Reshaping a Nanobody Against GTP Cyclohydrolase 1 Type 2

The starting design was a 117-residue nanobody with no reliably predicted position on its target, GTP cyclohydrolase 1 type 2 from Gammaproteobacteria, possibly a single domain of it. Every structure and outcome here was computed, and none was measured in an assay.

Target sequence: MEFKLEIYAPASEVIAIRDALNSAGAGVVGNYDSVISIVKISGFWRPNSKAQPVTGSKGEINFGEEVRIDVRCKKERVQAALDAVRAVHPYEEPAINILPLYNHEFN

Starting nanobody: QVQLVESGGGLVQPGGSLRLSCAASRSLSSFYGTGWYRQAPGKERESVASHNRNSGPKYADSVKGRFTISRDNAKNTVYLQMNSLKPEDTAVYYCTTEYGFYRGSSWGQGTQVTVSS

Folding the sequences together gives this model.
């Protein structure tokens, strides 16, 4: 059973994360390794009254850009991939989605 | 993880100046914003100065005209120039970075600034 990992990061961190994923056996497809996809994203956020924003005022809508790194990973490698990414990721608590893939159930 | 290391604190007489430095372990371009907070004994941590990609510098009312935030991208360093220091500026000063998208922030260990009357 395979999973899709979606890892959010600054664009400057893509290569380090690609290599960490590969070292853990994520992104291996047949005779290819280091297989990732990069999705450019932009979005909004607003700190609430209890937030401690570094740069904005509470209640202000902010806008920014980052990337989402997508990779396929066999179930037995998922935890190692997560550990490897967290070791190099600039964020203490990076946003990572872990989605089961049902490709094996359909032809 | 990002490491932030502050330096440049110390003891200074009222009316004096200090320049705080914050060295980051990553390119400053990896952050949406950077800033300085301070915490005096028995008080809550408060924002002093900040800068982000979308707006110019912002300052607490208590330091406007006296403090200036700046950065050197080549050295991955953020600065706080503190002029006309007052005893009420005595605090531990923390460098901080914001990742954006509610991903959180990183904080330094702090540097003590003491303004003795």
């Amino acid at each position: 059973m395979e999973f899709k990992l979606e890892i959010y990061a600054p664009a400057s961190e893509v290569i380090a994360i690609r290599d960490a994923l590969n070292s853990a056996g994520a992104g291996v497809v047949g005779n290819y390794d280091s297989v990732i996809s990069i999705v450019k994203i932009s979005g909004f956020w607003r700190p609430n009254s209890k937030a401690q924003p570094v740069t904005g005022s509470k209640g202000e809508i902010n806008f920014g850009e980052e990337v989402r790194i997508d990779v396929r990973c066999k179930k037995e490698r998922v935890q190692a991939a997560l550990d490897a990414v967290r070791a190099v990721h600039p964020y203490e608590e990076p946003a990572i989605n872990i989605l089961p893939l049902y490709n094996h159930e359909f032809n | 993880q990002v490491q932030l290391v502050e330096s440049g604190g110390g003891l200074v007489q009222p009316g004096g100046s200090l320049r705080l430095s914050c060295a980051a372990s990553r390119s400053l371009s990896s952050f949406y914003g950077t800033g300085w907070y301070r915490q005096a004994p028995g008080k809550e941590r408060e924002s002093v100065a900040s800068h982000n990609r979308n707006s110019g510098p912002k300052y607490a009312d208590s330091v406007k005209g006296r403090f200036t935030i700046s950065r050197d991208n080549a050295k991955n360093t953020v600065y706080l120039q503190m002029n006309s220091l007052k005893p009420e500026d005595t605090a531990v000063y923390y460098c901080t970075t914001e990742y954006g998208f509610y991903r959180g922030s990183s904080w330094g260990q702090g540097t003590q600034v003491t303004v003795s009357s």

Residues are numbered sequentially along each chain, without an antibody numbering scheme. Each mutant was made from the best design so far, called the parent, and compared with it.

The first mutant changed the nanobody's Arg53 to Gly in CDR2, where the unsettled pose left no contacts to assign. It ranked level with the parent, still lacked a dependable pose, and was set aside.

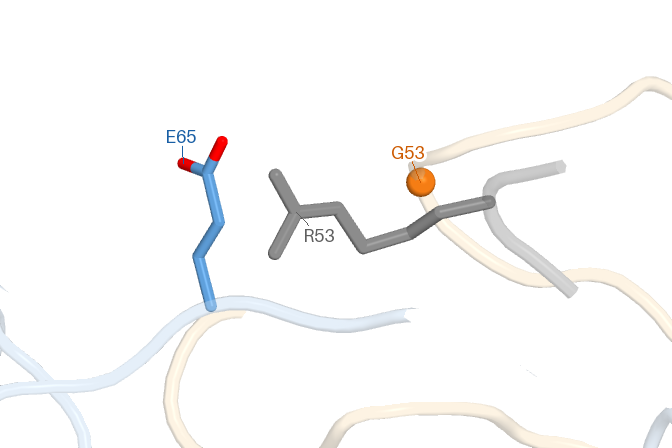
Arg53 to Gly with target Glu65, showing the old side chain in gray, the new residue in orange and the target in blue. Only one of the repeated predictions is pictured each time, with dashes for its possible hydrogen bonds; the text goes by what most predictions agree on, which may be fewer bonds.

In CDR3, Arg103 to Trp traded a positive charge of uncertain placement for a large aromatic ring. The mutant scored below the parent and was dropped, with no trustworthy pose to explain why.

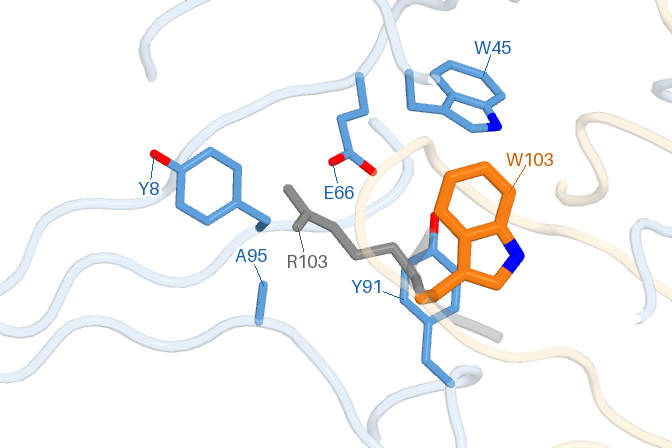
Arg103 to Trp with target Tyr8, Trp45, Glu66 and Tyr91.

Glu98 to Trp put the same ring in place of a CDR3 acid, also without known partners. This mutant ranked lower and was discarded. Its position on the target remained unresolved.

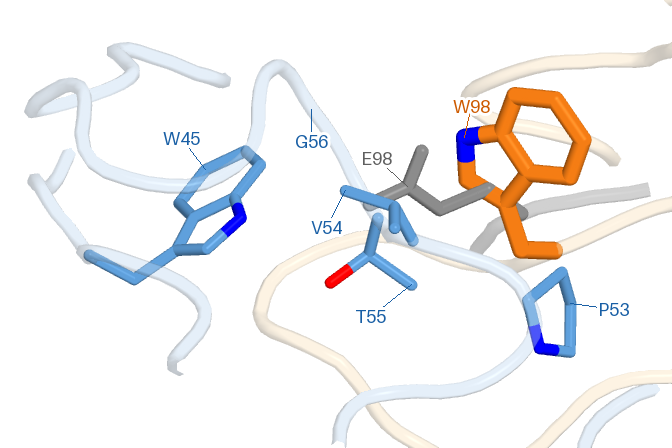
Glu98 to Trp with target Trp45, Pro53 and Val54.

Next door, Tyr99 to Leu replaced an aromatic residue whose contacts were equally uncertain. The parent scored above this mutant and stayed. The ring may have mattered, but neither model could show how.

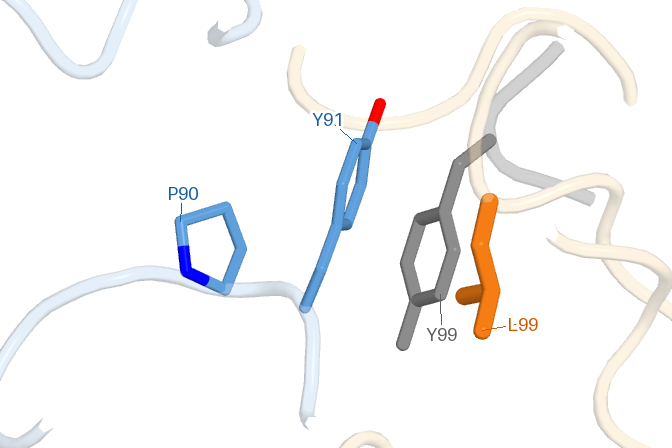
Tyr99 to Leu with target Pro90 and Tyr91.

Tyr32 to Glu introduced an acid at a CDR1 position with no established contacts. The ranking hardly moved, no firm pose emerged, and Tyr32 was retained.

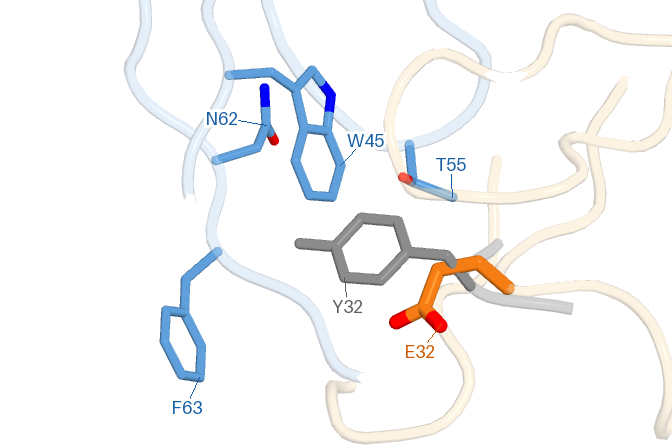
Tyr32 to Glu with target Trp45, Thr55, Asn62 and Phe63.

One mutant combined Gly33 to Ala in CDR1, Asn52 to Thr in CDR2 and Tyr99 to Phe in CDR3, all at positions without defined partners. It ranked higher and became the parent. The nanobody now had a credible pose: Ala33 rested against target Val54, Thr52 grazed target Thr55, and Phe99 lay against target Pro90 and Tyr91. Small gains in hydrophobic character may have suited these surfaces, although this comparison could not divide the credit.

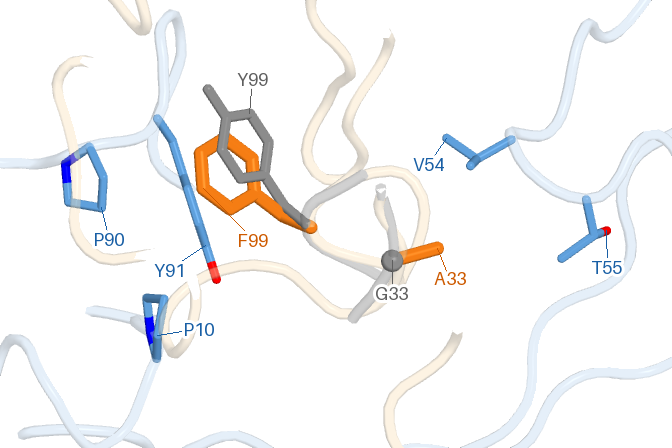
Tyr99 to Phe and Gly33 to Ala with target Pro10, Val54, Thr55, Pro90 and Tyr91.

Thr34 to Met lengthened a CDR1 residue that only brushed target Val54. The mutant scored about the same and was not kept. Methionine made equally marginal contact, so its extra length apparently found nothing to fill.

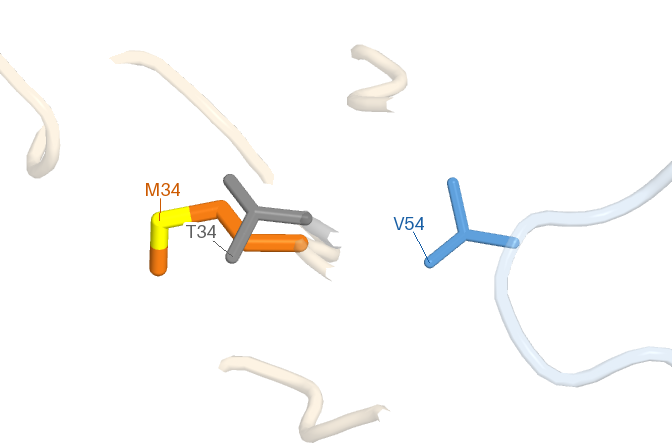
Thr34 to Met with target Val54.

Ala33 to Gly was paired with Arg103 to Gly. The alanine had touched target Val54, while the arginine had lain against target Tyr8 and Tyr91 and formed a salt bridge with Glu66. The ranking was essentially unchanged, and the parent stood. Gly33 and Gly103 only skimmed Val54 and Tyr91, respectively. Nanobody Lys58 lost its hydrogen bonds to target Thr55 and Ser57, and nanobody Thr96 drew away from Val54. New packing of nanobody Glu98 against target Pro53, and nanobody Tyr102 against target Ala95, may have offset the losses.

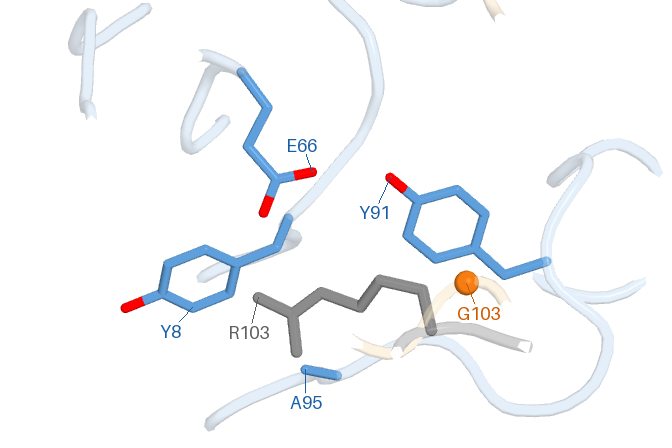
Arg103 to Gly with target Tyr8, Glu66, Tyr91 and Ala95.

Ser105 to Thr added a methyl group to a CDR3 residue with no consistent target contact. The mutant scored above the parent and replaced it. Thr105 formed a hydrogen bond to the backbone of target Gln52, while nanobody Thr96 and Phe101 lost their packing against target Val54 and Ser42, respectively. Threonine's branched side chain may have steadied the hydroxyl or the base of the loop.

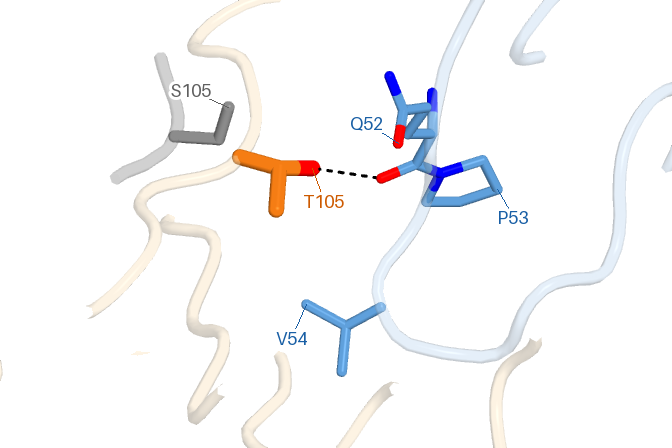
Ser105 to Thr with target Gln52, Pro53 and Val54.

Gly100 to Pro altered a flexible CDR3 position that made glancing contact with target Trp45. The mutant was predicted to bind more tightly and was carried forward. Pro100 nestled against target Trp45 and Glu65, and nanobody Tyr32 reached target Asn62. Proline restricts the backbone and stacks well against aromatic rings, so it probably both braced the loop and improved its fit. The hydrogen bond from Thr105 disappeared, suggesting that it was dispensable.

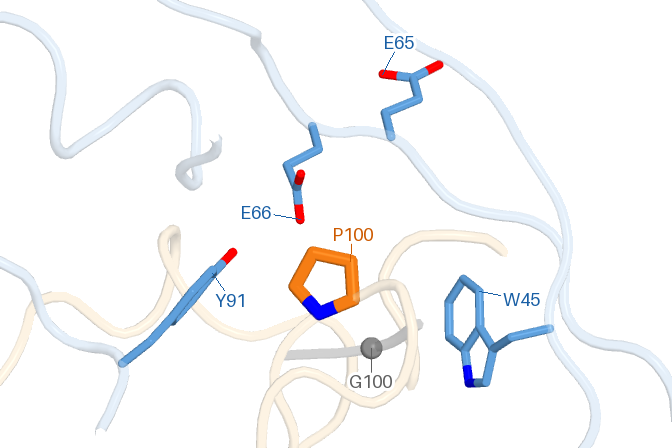
Gly100 to Pro with target Trp45, Glu65, Glu66 and Tyr91.

Thr52 to Asn restored the starting residue at a position just within reach of target Thr55. This mutant ranked lower, so threonine stayed. Asn52 made similarly faint contact, and nanobody Tyr32 even gained a hydrogen bond to target Asn62. The contacts did not explain the decline, but the isolated reversal supported threonine at this position.

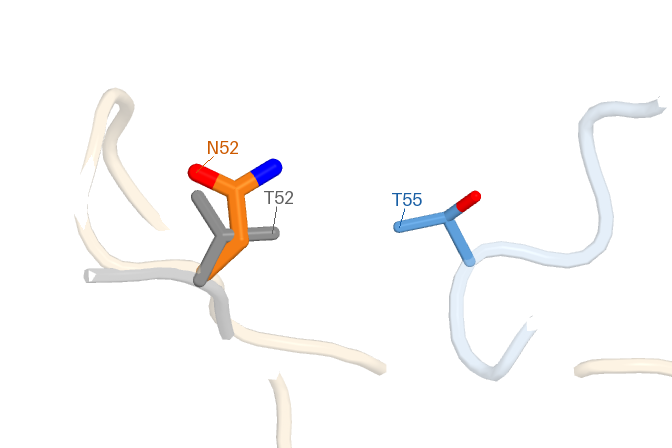
Thr52 to Asn with target Thr55.

Glu98 to Asp shortened an acid that lay against target Val54 and hydrogen-bonded to its backbone. The mutant scored far below the parent and was rejected. Yet Asp98 kept both interactions, and nanobody Arg103 gained packing against target Glu66. The contacts alone gave no explanation. Since tryptophan had also fared worse here, the position may require glutamate's particular reach and shape.

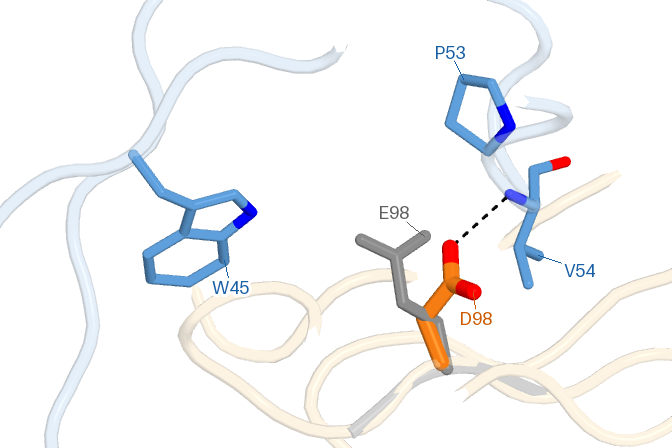
Glu98 to Asp with target Trp45, Pro53 and Val54.

Arg53 to Thr came together with Tyr102 to Gly. The arginine had no lasting target contact, whereas the tyrosine leaned on target Trp45 and Ala51. The pair ranked higher, giving a new parent. Thr53 remained out of contact, and Gly102 only grazed Trp45, so added packing was not the cause. Glycine may have eased the turn in CDR3, but neither swap was tested alone.

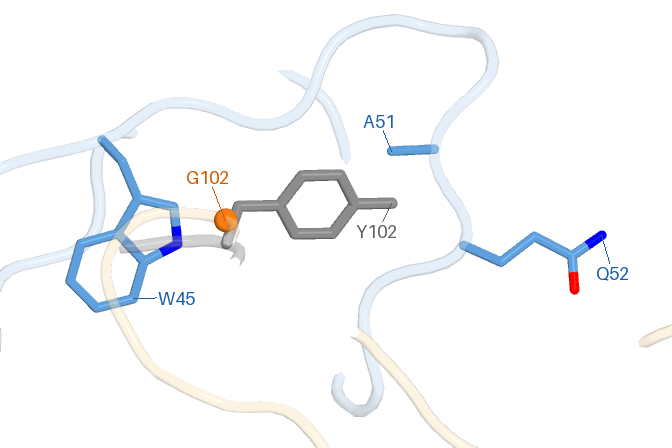
Tyr102 to Gly with target Trp45, Ala51 and Gln52.

Another CDR3 mutant joined Thr96 to Ile with Phe99 to Asn. The threonine had brushed target Val54, and the phenylalanine had covered target Pro10, Pro90 and Tyr91. Predicted to bind more weakly, this mutant was not adopted. Ile96 packed against Val54, but Asn99 retained only Tyr91. Nanobody Ser30 exchanged its hydrogen bonds to target Ser12 and Glu13 for one from its backbone to Tyr91. Losing the ring was a plausible cause, consistent with the earlier leucine result, though the isoleucine could also have contributed.

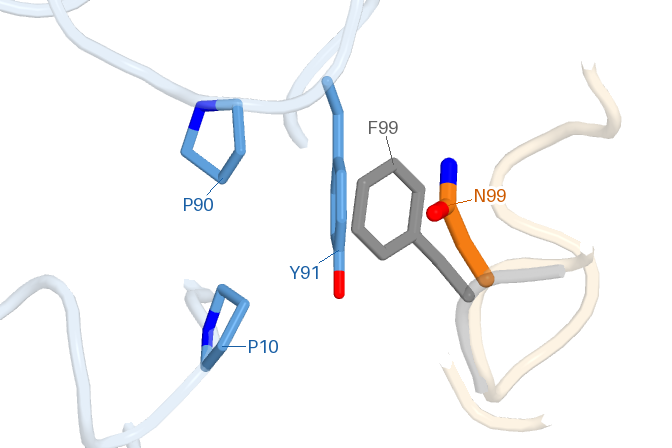
Phe99 to Asn with target Pro10, Pro90 and Tyr91.

Phe101 to Glu replaced a CDR3 ring that spread across the target's strands, touching Ser42, Gly43, Trp45, Gly64, Glu65 and Glu66. The mutant ranked far lower, and phenylalanine was retained. Glu101 packed only against Trp45 and brought its negative charge close to Glu66, although nanobody Pro100 gained contact with that residue. Target glycines leave a flat surface well suited to a ring, so lost coverage and charge repulsion probably acted together.

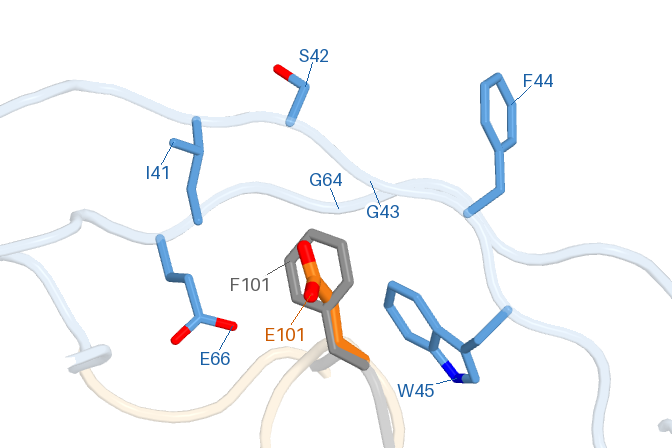
Phe101 to Glu with target Ser42, Gly43, Trp45, Gly64 and Glu66.

Ser30 to Arg and Gly35 to Pro, both in CDR1, were combined with Pro100 to Leu. Ser30 had touched target Pro10 and hydrogen-bonded to Ser12 and Glu13, Gly35 had skimmed target Val54, and Pro100 had rested on target Trp45. This mutant scored far below the parent and was abandoned. It no longer had a reliable pose. Crowding by arginine, backbone distortion by the new proline or loosening of CDR3 could each have been responsible.

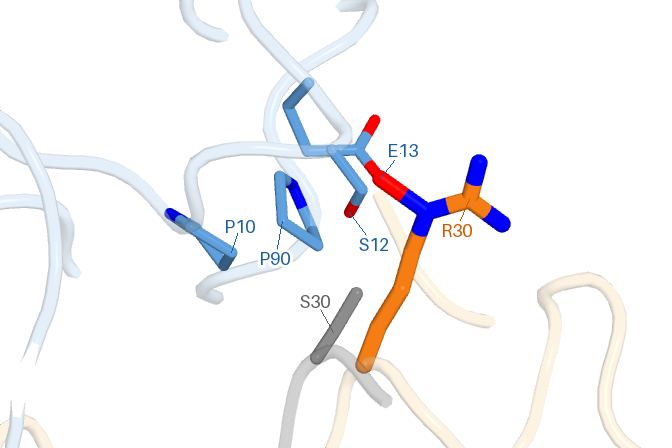
Ser30 to Arg with target Pro10, Ser12, Glu13 and Pro90.

Ser29 to Arg enlarged a CDR1 residue that lightly touched target Ser12. The mutant ranked alongside the parent, which remained in place. Arg29 made the same faint contact, suggesting that this position lay at the rim of the interface.

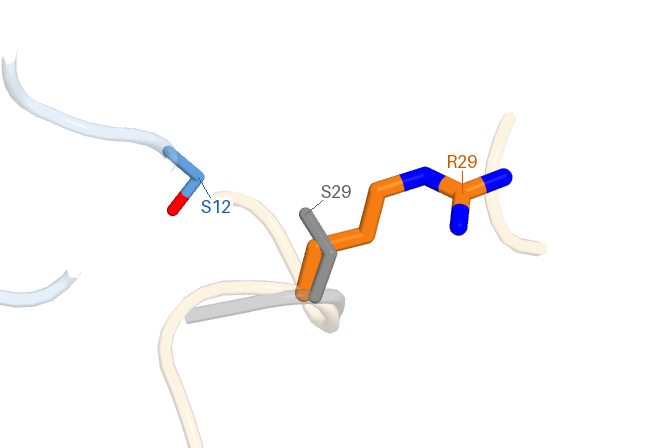
Ser29 to Arg with target Ser12.

The best design overall was therefore the mutant that introduced Thr53 and Gly102, which also inherited Ala33, Thr52, Phe99, Pro100 and Thr105. It ranked far above the starting nanobody, and its interface was predicted with confidence.

Final nanobody: QVQLVESGGGLVQPGGSLRLSCAASRSLSSFYATGWYRQAPGKERESVASHTTNSGPKYADSVKGRFTISRDNAKNTVYLQMNSLKPEDTAVYYCTTEFPFGRGTSWGQGTQVTVSS

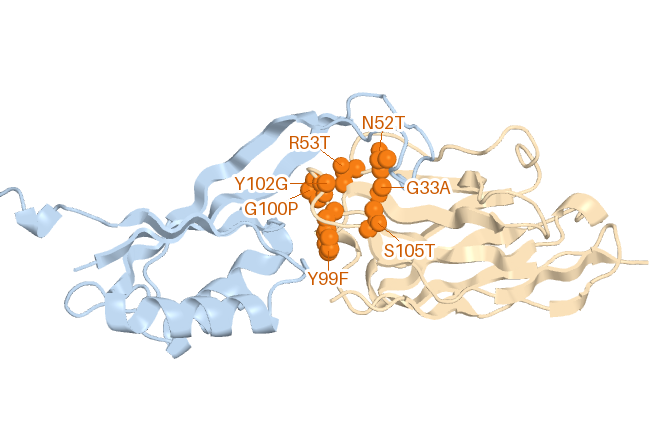
The final complex, with the target in pale blue, the nanobody in pale orange and the side chains that differ from the start as orange spheres.

For this target, the predictions favored an interface centered on CDR3. The clearest preferences were for the nanobody's Phe101 across the strands around target Gly43 and Gly64, a rigid Pro100 against target Trp45, and the full length of Glu98 reaching the backbone of target Val54. With less direct support, they favored an aromatic Phe99 over target Pro10, Pro90 and Tyr91. Threonine was preferred at nanobody positions 52 and 105, for reasons the final contacts left unclear.

Around this core, the model placed nanobody Ala33, Tyr37 and Ser50 against target Val54, with Ser47 and Lys58 hydrogen-bonding to the same target loop. Nanobody Ser30 offered a small hydroxyl side chain to target Ser12 and Glu13, while nanobody Arg26 and Arg103 paired with target Glu13 and Glu66, respectively. None of these supporting contacts was shown to be essential.

The predictions disfavored an acid at nanobody position 101 beside target Glu66, a shorter or much bulkier residue at 98, loss of the ring at 99, and tryptophan at 103. Longer side chains at the marginal positions 29 and 34 brought no predicted benefit.